# Side-chain substitutions in a minibinder against YjbR

The target is the YjbR protein from Actinomycetes.

Target sequence: MTGESDDSDVVDPRIVARIRAICTGFPEVVEQRAWVGDRWRIRAATFAHVLLVSHGAPASYARAIGSDDIAVPVLTFSSAPPEIDALERIGLPFFRPRWSASVLGMVLPDPAAIDWDEVVELLTESYCLRAPCRLAALVDRPGD

Starting binder: MSKEELKKEIKELQKELVKLQKEIARLYKEKNAERLKEVHRNSSEALFVLRKQVHTVDKKDRDELIDVIVLRYRVIKVMFMYIKEVQ

The two are predicted to dock like this:
């Protein structure tokens, strides 16, 4: 008797809740359920998207990660070109989710192993890259 | 940033990284989770600032700075692993 496990097709709600709390702490953020996963937007731009890569989909994500069988939670975010150069050289957990000049993905480990200080820093920078200057100026950035 | 200023900055960053590696090894041996967390937070913030500063370096001169950034990221991940083990 099988046919349950719809819960295995979503990102752990605790991960989503923590990302939501970070994102909604920025000015004028709108949360939106995407076709896959949840995304957070400022004006017309998405600056954070959390989703489960599973069963080889989305194909470009699955290919970049190298995982077809195991469901893998990922976070995507905007990054500036010099930072992209550094993060891509690191490799996993970072990956390119699509052919894009400005978006990177990060594979998320088990919830207890997530470095939330790192996630806050990545999402803060992502928001500030997309937000109007006056809104970005309201945000406390690491190293200020 | 001049090429001489960049060389000096990279040398200082490399010295800081060696000191950081020694410090986190000592703190791990002592099981000092509270201090490890503080060092991790400060190091993570410093790394973020450093990544933003890559813009100030001519593209042709960035490789060595990015190498230092990659090495620092890896040390920070080791530190995070230590924190989880000690807690």
């Amino acid at each position: 008797m099988t046919g349950e496990s719809d819960d295995s097709d979503v990102v752990d709600p605790r991960i989503v809740a923590r990302i939501r709390a970070i994102c909604t702490g920025f000015p004028e953020v709108v949360e939106q359920r995407a076709w896959v996963g949840d995304r957070w937007r400022i004006r017309a731009a998405t600056f954070a998207h959390v989703l489960l890569v599973s069963h080889g989909a989305p194909a470009s994500y699955a290919r970049a990660i190298g995982s077809d069988d195991i469901a893998v939670p990922v976070l995507t975010f905007s990054s500036a070109p010099p930072e992209i150069d550094a993060l891509e050289r690191i490799g996993l957990p970072f990956f390119r989710p699509r052919w894009s000049a400005s978006v990177l993905g990060m594979v998320l480990p088990d919830p207890a192993a997530i470095d939330w200080d790192e996630v806050v820093e990545l999402l803060t920078e992502s928001y500030c890259l997309r937000a109007p200057c006056r809104l970005a100026a309201l945000v406390d950035r690491p190293g200020d | 940033m001049s090429k001489e200023e960049l060389k000096k900055e990279i040398k200082e960053l490399q010295k800081e990284l060696v000191k950081l590696q020694k410090e986190i090894a000592r703190l791990y041996k002592e099981k000092n989770a509270e201090r490890l967390k503080e060092v991790h937070r400060n190091s993570s913030e410093a790394l973020f600032v450093l990544r933003k500063q890559v813009h100030t370096v001519d593209k042709k001169d960035r490789d060595e700075l990015i190498d230092v950034i990659v090495l620092r990221y890896r040390v920070i991940k080791v530190m995070f692993m230590y924190i989880k083990e000690v807690q």

The structures and binding effects below may be plausible, but all are computed, not measured.

## Round 1

The starting binder is the first parent, the design to beat. Its phenylalanine 80, resting against the target's Ala113, Ile114 and Asp115, goes to valine. Per the model, this probably leaves affinity unchanged. Valine reaches only Asp115, and binder Lys84 loses its hydrogen bond to target Ala112, so the ring seems dispensable. The parent stays.

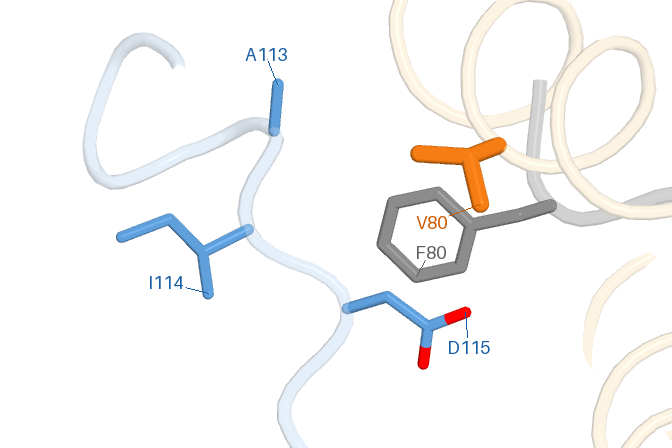
Phenylalanine 80 to valine beside Ala113, Ile114 and Asp115, with the old side chain gray, the new one orange and target residues blue. Each close-up shows one of several predicted models, with close polar atoms joined by dashes; the description keeps to bonds found in a majority of the models.

## Round 2

Tyrosine 73 goes to methionine. The tyrosine packs against the target's Ile90, Phe94 and Glu118, and hydrogen-bonds to that glutamate. The substitution is predicted to impair binding severely. No reliable pose emerges, perhaps because methionine offers neither ring nor hydroxyl.

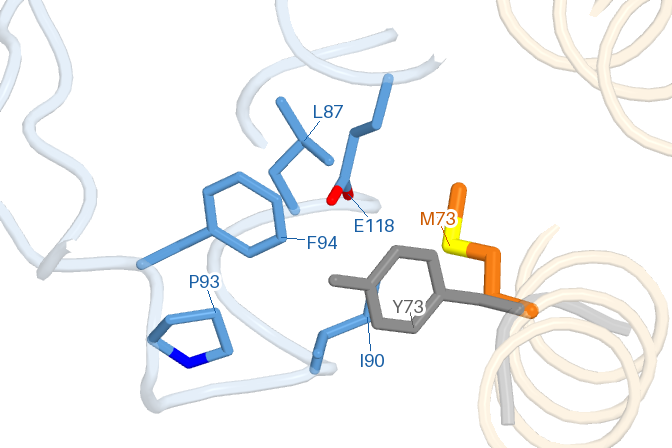
Tyrosine 73 to methionine, overlaid on the parent's pose near target Ile90, Phe94 and Glu118.

## Round 3

Arginine 51, lying against target Glu83, goes to histidine. Next to the parent, this variant is expected to bind far worse. Its placement is uncertain, but a shorter, mostly neutral side chain plausibly suits this acidic spot poorly.

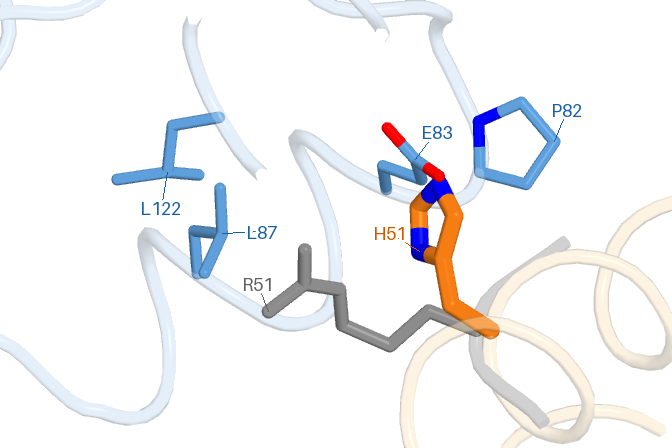
Arginine 51 to histidine, overlaid on the parent's pose near target Pro82 and Glu83.

## Round 4

Phenylalanine 48, which contacts the target's Glu121, Glu125 and Pro142, goes to lysine. Predicted affinity stays about the same, and the parent is kept. Lysine preserves those contacts and adds a salt bridge to Glu125, which may offset losing the ring.

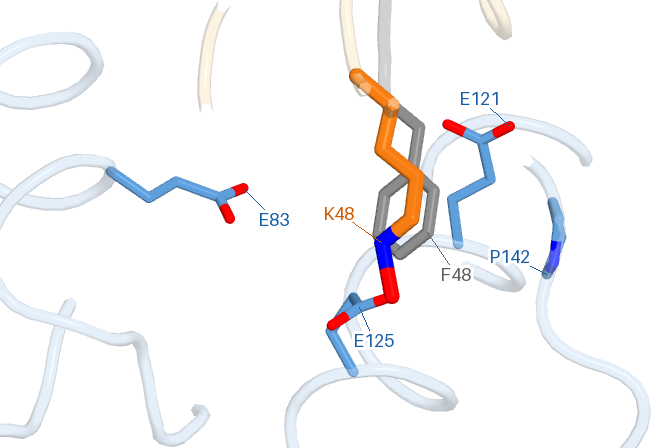
Phenylalanine 48 to lysine beside target Glu121, Glu125 and Pro142.

## Round 5

Tyrosine 73 goes to leucine, again replacing the side chain that meets target Ile90, Phe94 and Glu118. In the model, this greatly impairs binding and leaves no dependable pose. Taken with methionine, it suggests that hydrophobicity alone is insufficient here.

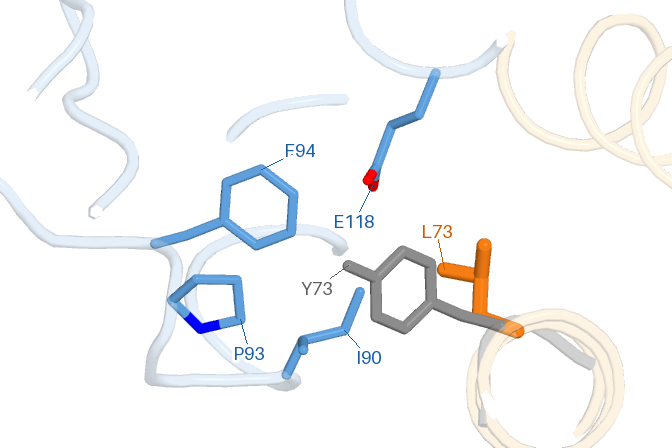
Tyrosine 73 to leucine, overlaid on the parent's pose near target Ile90, Phe94 and Glu118.

## Round 6

Valine 70, nestled against the target's Arg89 and Ile90, goes to leucine. The variant is predicted to bind worse than the parent. Its pose is unsettled, so crowding by the longer side chain is only a guess.

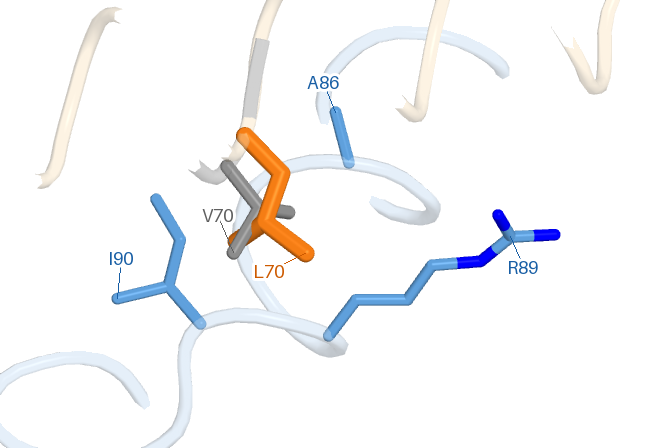
Valine 70 to leucine near target Ala86, Arg89 and Ile90.

## Round 7

Serine 44, which only grazes target Glu121, goes to arginine. Per the model, this probably boosts affinity greatly, and the variant becomes the parent. Arginine forms salt bridges with the target's Asp115 and Glu121 and packs against Glu118, apparently bringing positive charge to an acidic cluster that serine hardly reaches. Binder Arg51 also gains a bridge to Glu121, while binder Lys77 loses its bridge to Asp115.

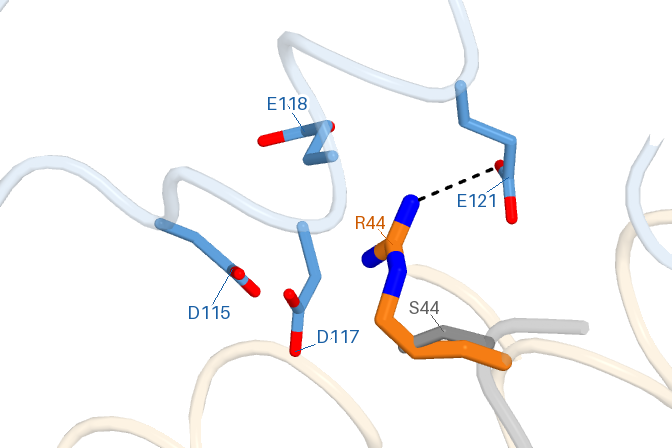
Serine 44 to arginine among target Asp115, Asp117, Glu118 and Glu121.

## Round 8

Phenylalanine 80, still against target Ala113, Ile114 and Asp115, goes to lysine. This is predicted to impair binding badly, with no trustworthy pose. Since valine was tolerated, the site may prefer uncharged packing despite the nearby aspartate.

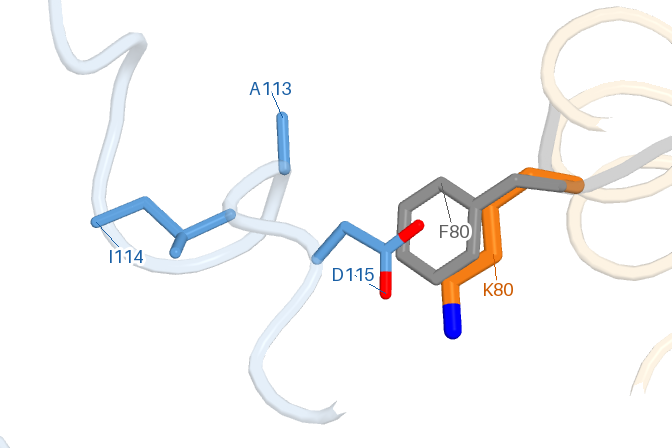
Phenylalanine 80 to lysine near target Ala113, Ile114 and Asp115.

## Round 9

Aspartate 63 goes to glutamate. The aspartate holds target Arg89 through a salt bridge and a backbone hydrogen bond. Compared with the parent, modelled binding is weaker. The bridge survives but the hydrogen bond goes, suggesting that the extra length disturbs a close fit.

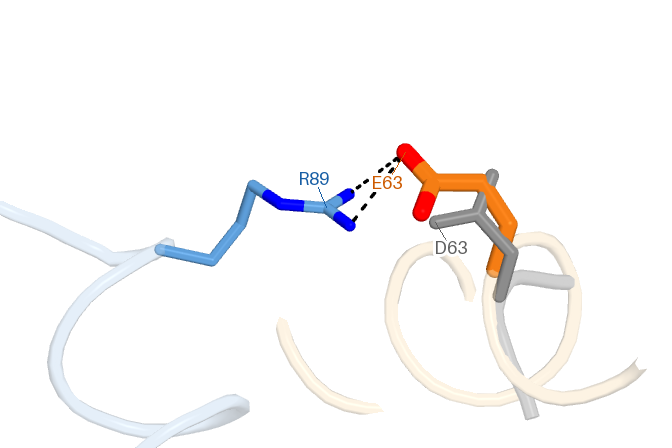
Aspartate 63 to glutamate beside target Arg89.

## Round 10

Phenylalanine 48, on the target's Glu121, Glu125 and Pro142, goes to aspartate. Computed affinity probably falls sharply. The packing disappears and a negative charge sits near Glu121, so repulsion is a likely contributor. Binder Arg51 also loses its bridge to Glu121, and binder Asp63 its backbone hydrogen bond to target Arg89.

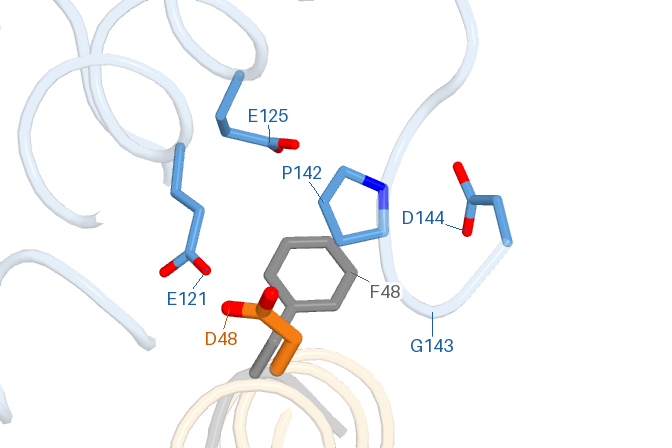
Phenylalanine 48 to aspartate near target Glu121, Glu125 and Pro142.

## Round 11

Lysine 84, now just brushing target Ala112, goes to glutamate. The substitution is expected to impair binding. Glutamate touches just as lightly, and binder Arg44 even gains a bridge to target Glu118, so contacts don't explain the loss. Added negative charge near an acidic surface might.

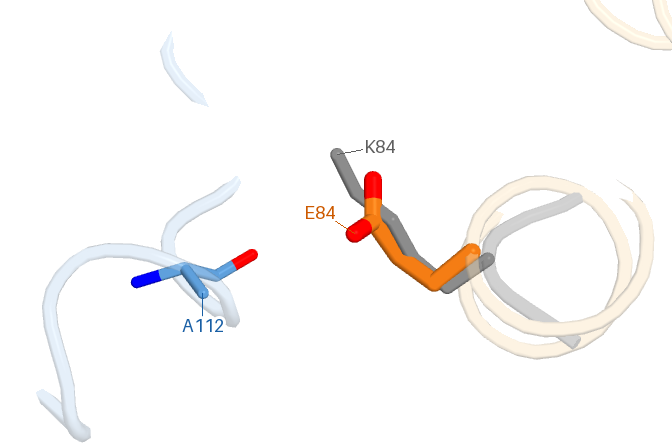
Lysine 84 to glutamate beside target Ala112.

## Round 12

Arginine 51 goes to glutamine and valine 70 to lysine. The arginine bridges the target's Glu83 and Glu121, while the valine packs on its Arg89 and Ile90. This variant is predicted to bind far worse than the parent, and cannot be placed reliably. Lost salt bridges, a positive charge beside Arg89, or both could be responsible.

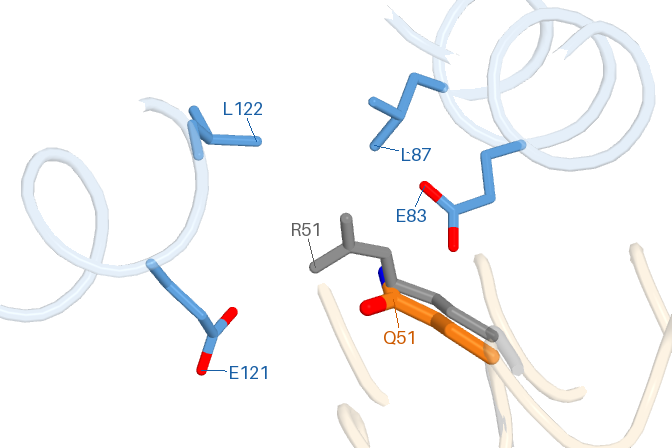
Arginine 51 to glutamine, overlaid on the parent's pose near target Glu83 and Glu121.

## Round 13

Aspartate 63 goes to glutamine and lysine 77 to isoleucine, replacing the partners of target Arg89 and Glu118, respectively. Per the model, the pair probably lowers affinity drastically, and no clear pose remains. Each substitution removes a salt bridge, so their effects can't be separated.

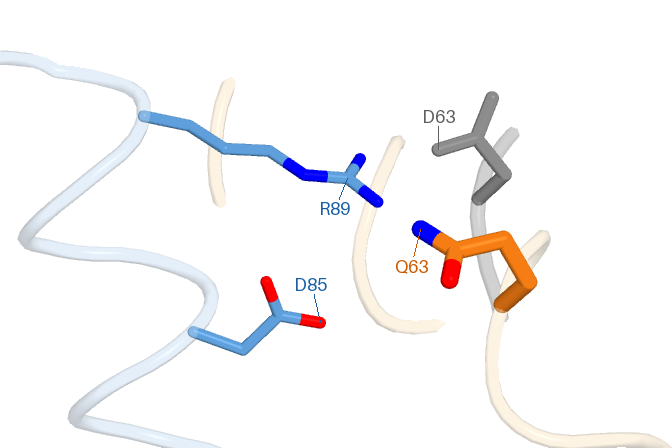
Aspartate 63 to glutamine near target Asp85 and Arg89.

## Round 14

Arginine 44 goes to isoleucine and phenylalanine 80 to tyrosine. The arginine bridges target Asp115 and Glu121, and the ring lies along target residues 113 to 115. Together the substitutions are predicted to impair binding severely, leaving the pose uncertain. Isoleucine seems ill suited to a cluster of carboxylates, though tyrosine may contribute.

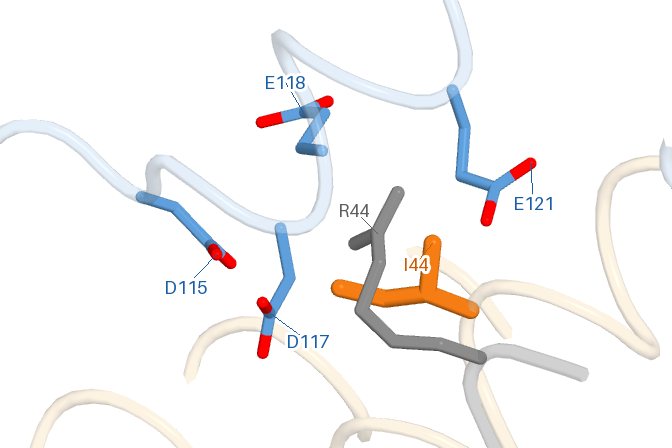
Arginine 44 to isoleucine among target Asp115, Asp117, Glu118 and Glu121.

## Round 15

Glutamate 45, at the fringe of target Gly143, goes to tyrosine, as does phenylalanine 80, on target residues 113 to 115. The variant is expected to bind about as well as the parent, which stays. Tyr45 packs on the target's Pro142, while Tyr80 contacts its Ile114 and Asp115 and hydrogen-bonds to the Ile114 backbone. This tolerance points toward isoleucine as the trouble in round 14, without proving it.

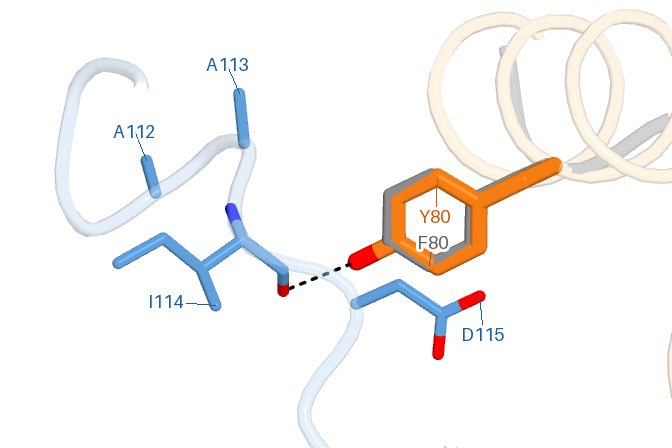
Phenylalanine 80 to tyrosine beside target Ala113, Ile114 and Asp115.

## Round 16

Arginine 44, bridging target Asp115 and Glu121, goes to histidine. Modelled affinity probably drops. Histidine hydrogen-bonds to both and packs across the acidic cluster, but neutral contacts may be a poor trade for charge pairing. Binder Lys77 regains its bridge to Asp115, while binder Asp63 loses its backbone hydrogen bond to target Arg89.

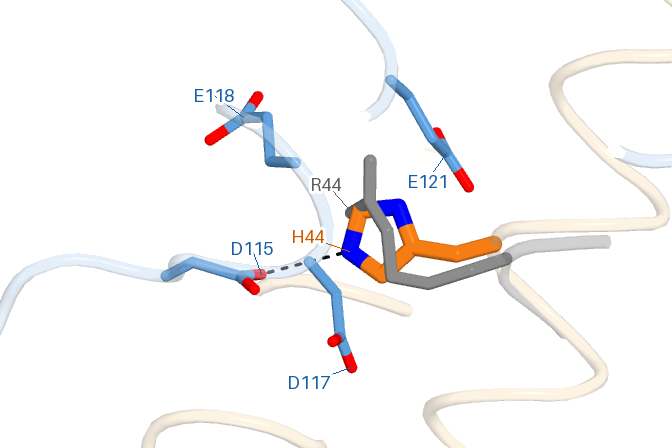
Arginine 44 to histidine among target Asp115, Asp117, Glu118 and Glu121.

## Round 17

Arginine 74, in slight contact with target Ile90, goes to glutamate. This is predicted to impair binding. Glutamate finds no lasting partner, though binder Arg44 gains a bridge to target Glu118. As at position 84, overall charge may matter more than direct contact.

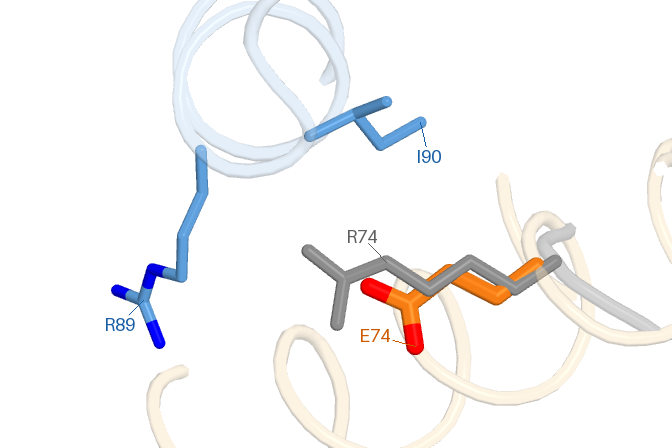
Arginine 74 to glutamate near target Arg89 and Ile90.

## Round 18

Valine 54, against target Pro82, goes to leucine, and aspartate 63, paired with target Arg89, goes to serine. Next to the parent, the variant is predicted to bind far better, and both substitutions are kept. Leucine still packs on Pro82. Serine keeps the backbone hydrogen bond to Arg89 and replaces the salt bridge with a hydrogen bond. Fuller packing or reduced negative charge could help, but neither substitution was tested alone.

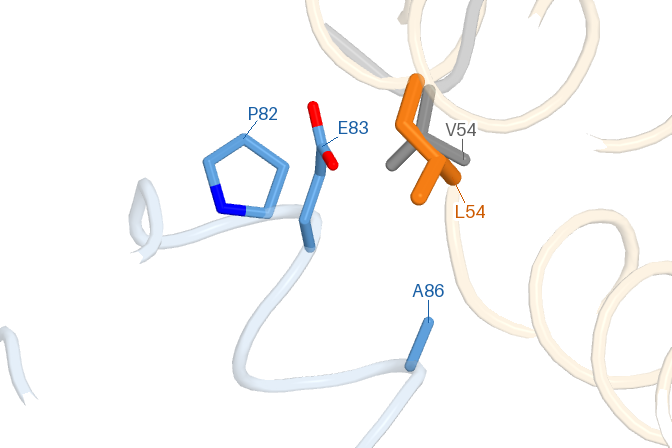
Valine 54 to leucine beside target Pro82, Glu83 and Ala86.

## What the target wants

The best design carries serine 44 to arginine, valine 54 to leucine and aspartate 63 to serine, and is predicted to bind far better than the start.

Final binder: MSKEELKKEIKELQKELVKLQKEIARLYKEKNAERLKEVHRNSREALFVLRKQLHTVDKKDRSELIDVIVLRYRVIKVMFMYIKEVQ

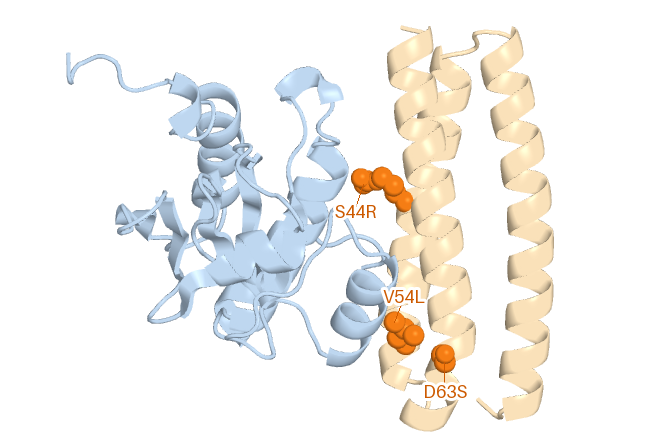
The final complex, with the target pale blue, the binder pale orange and the substituted side chains as orange spheres.

The predictions favor long, positive side chains facing the target's acidic residues, especially arginine at binder positions 44 and 51. In the final model, Arg51 bridges target Glu83 and Glu121, supported by binder Lys52 and Lys77 on neighboring glutamates. Arg44 now packs on target Asp117 and hydrogen-bonds to its backbone, so its exact partners are uncertain.

They also favor binder Tyr73 against target Ile90, Phe94 and Glu118, and a compact Val70 beside target Arg89 and Ile90. Leu54 on target Pro82 and a short, polar Ser63 at Arg89 are favored as a pair. Binder position 48 accepts phenylalanine or lysine, while position 80 appears to tolerate several uncharged side chains.

On the binder, the predictions argue against acidic residues at 48, 74 and 84, histidine at 44 or 51, lysine at 80, leucine at 70, glutamate at 63, and aliphatic replacements for Tyr73.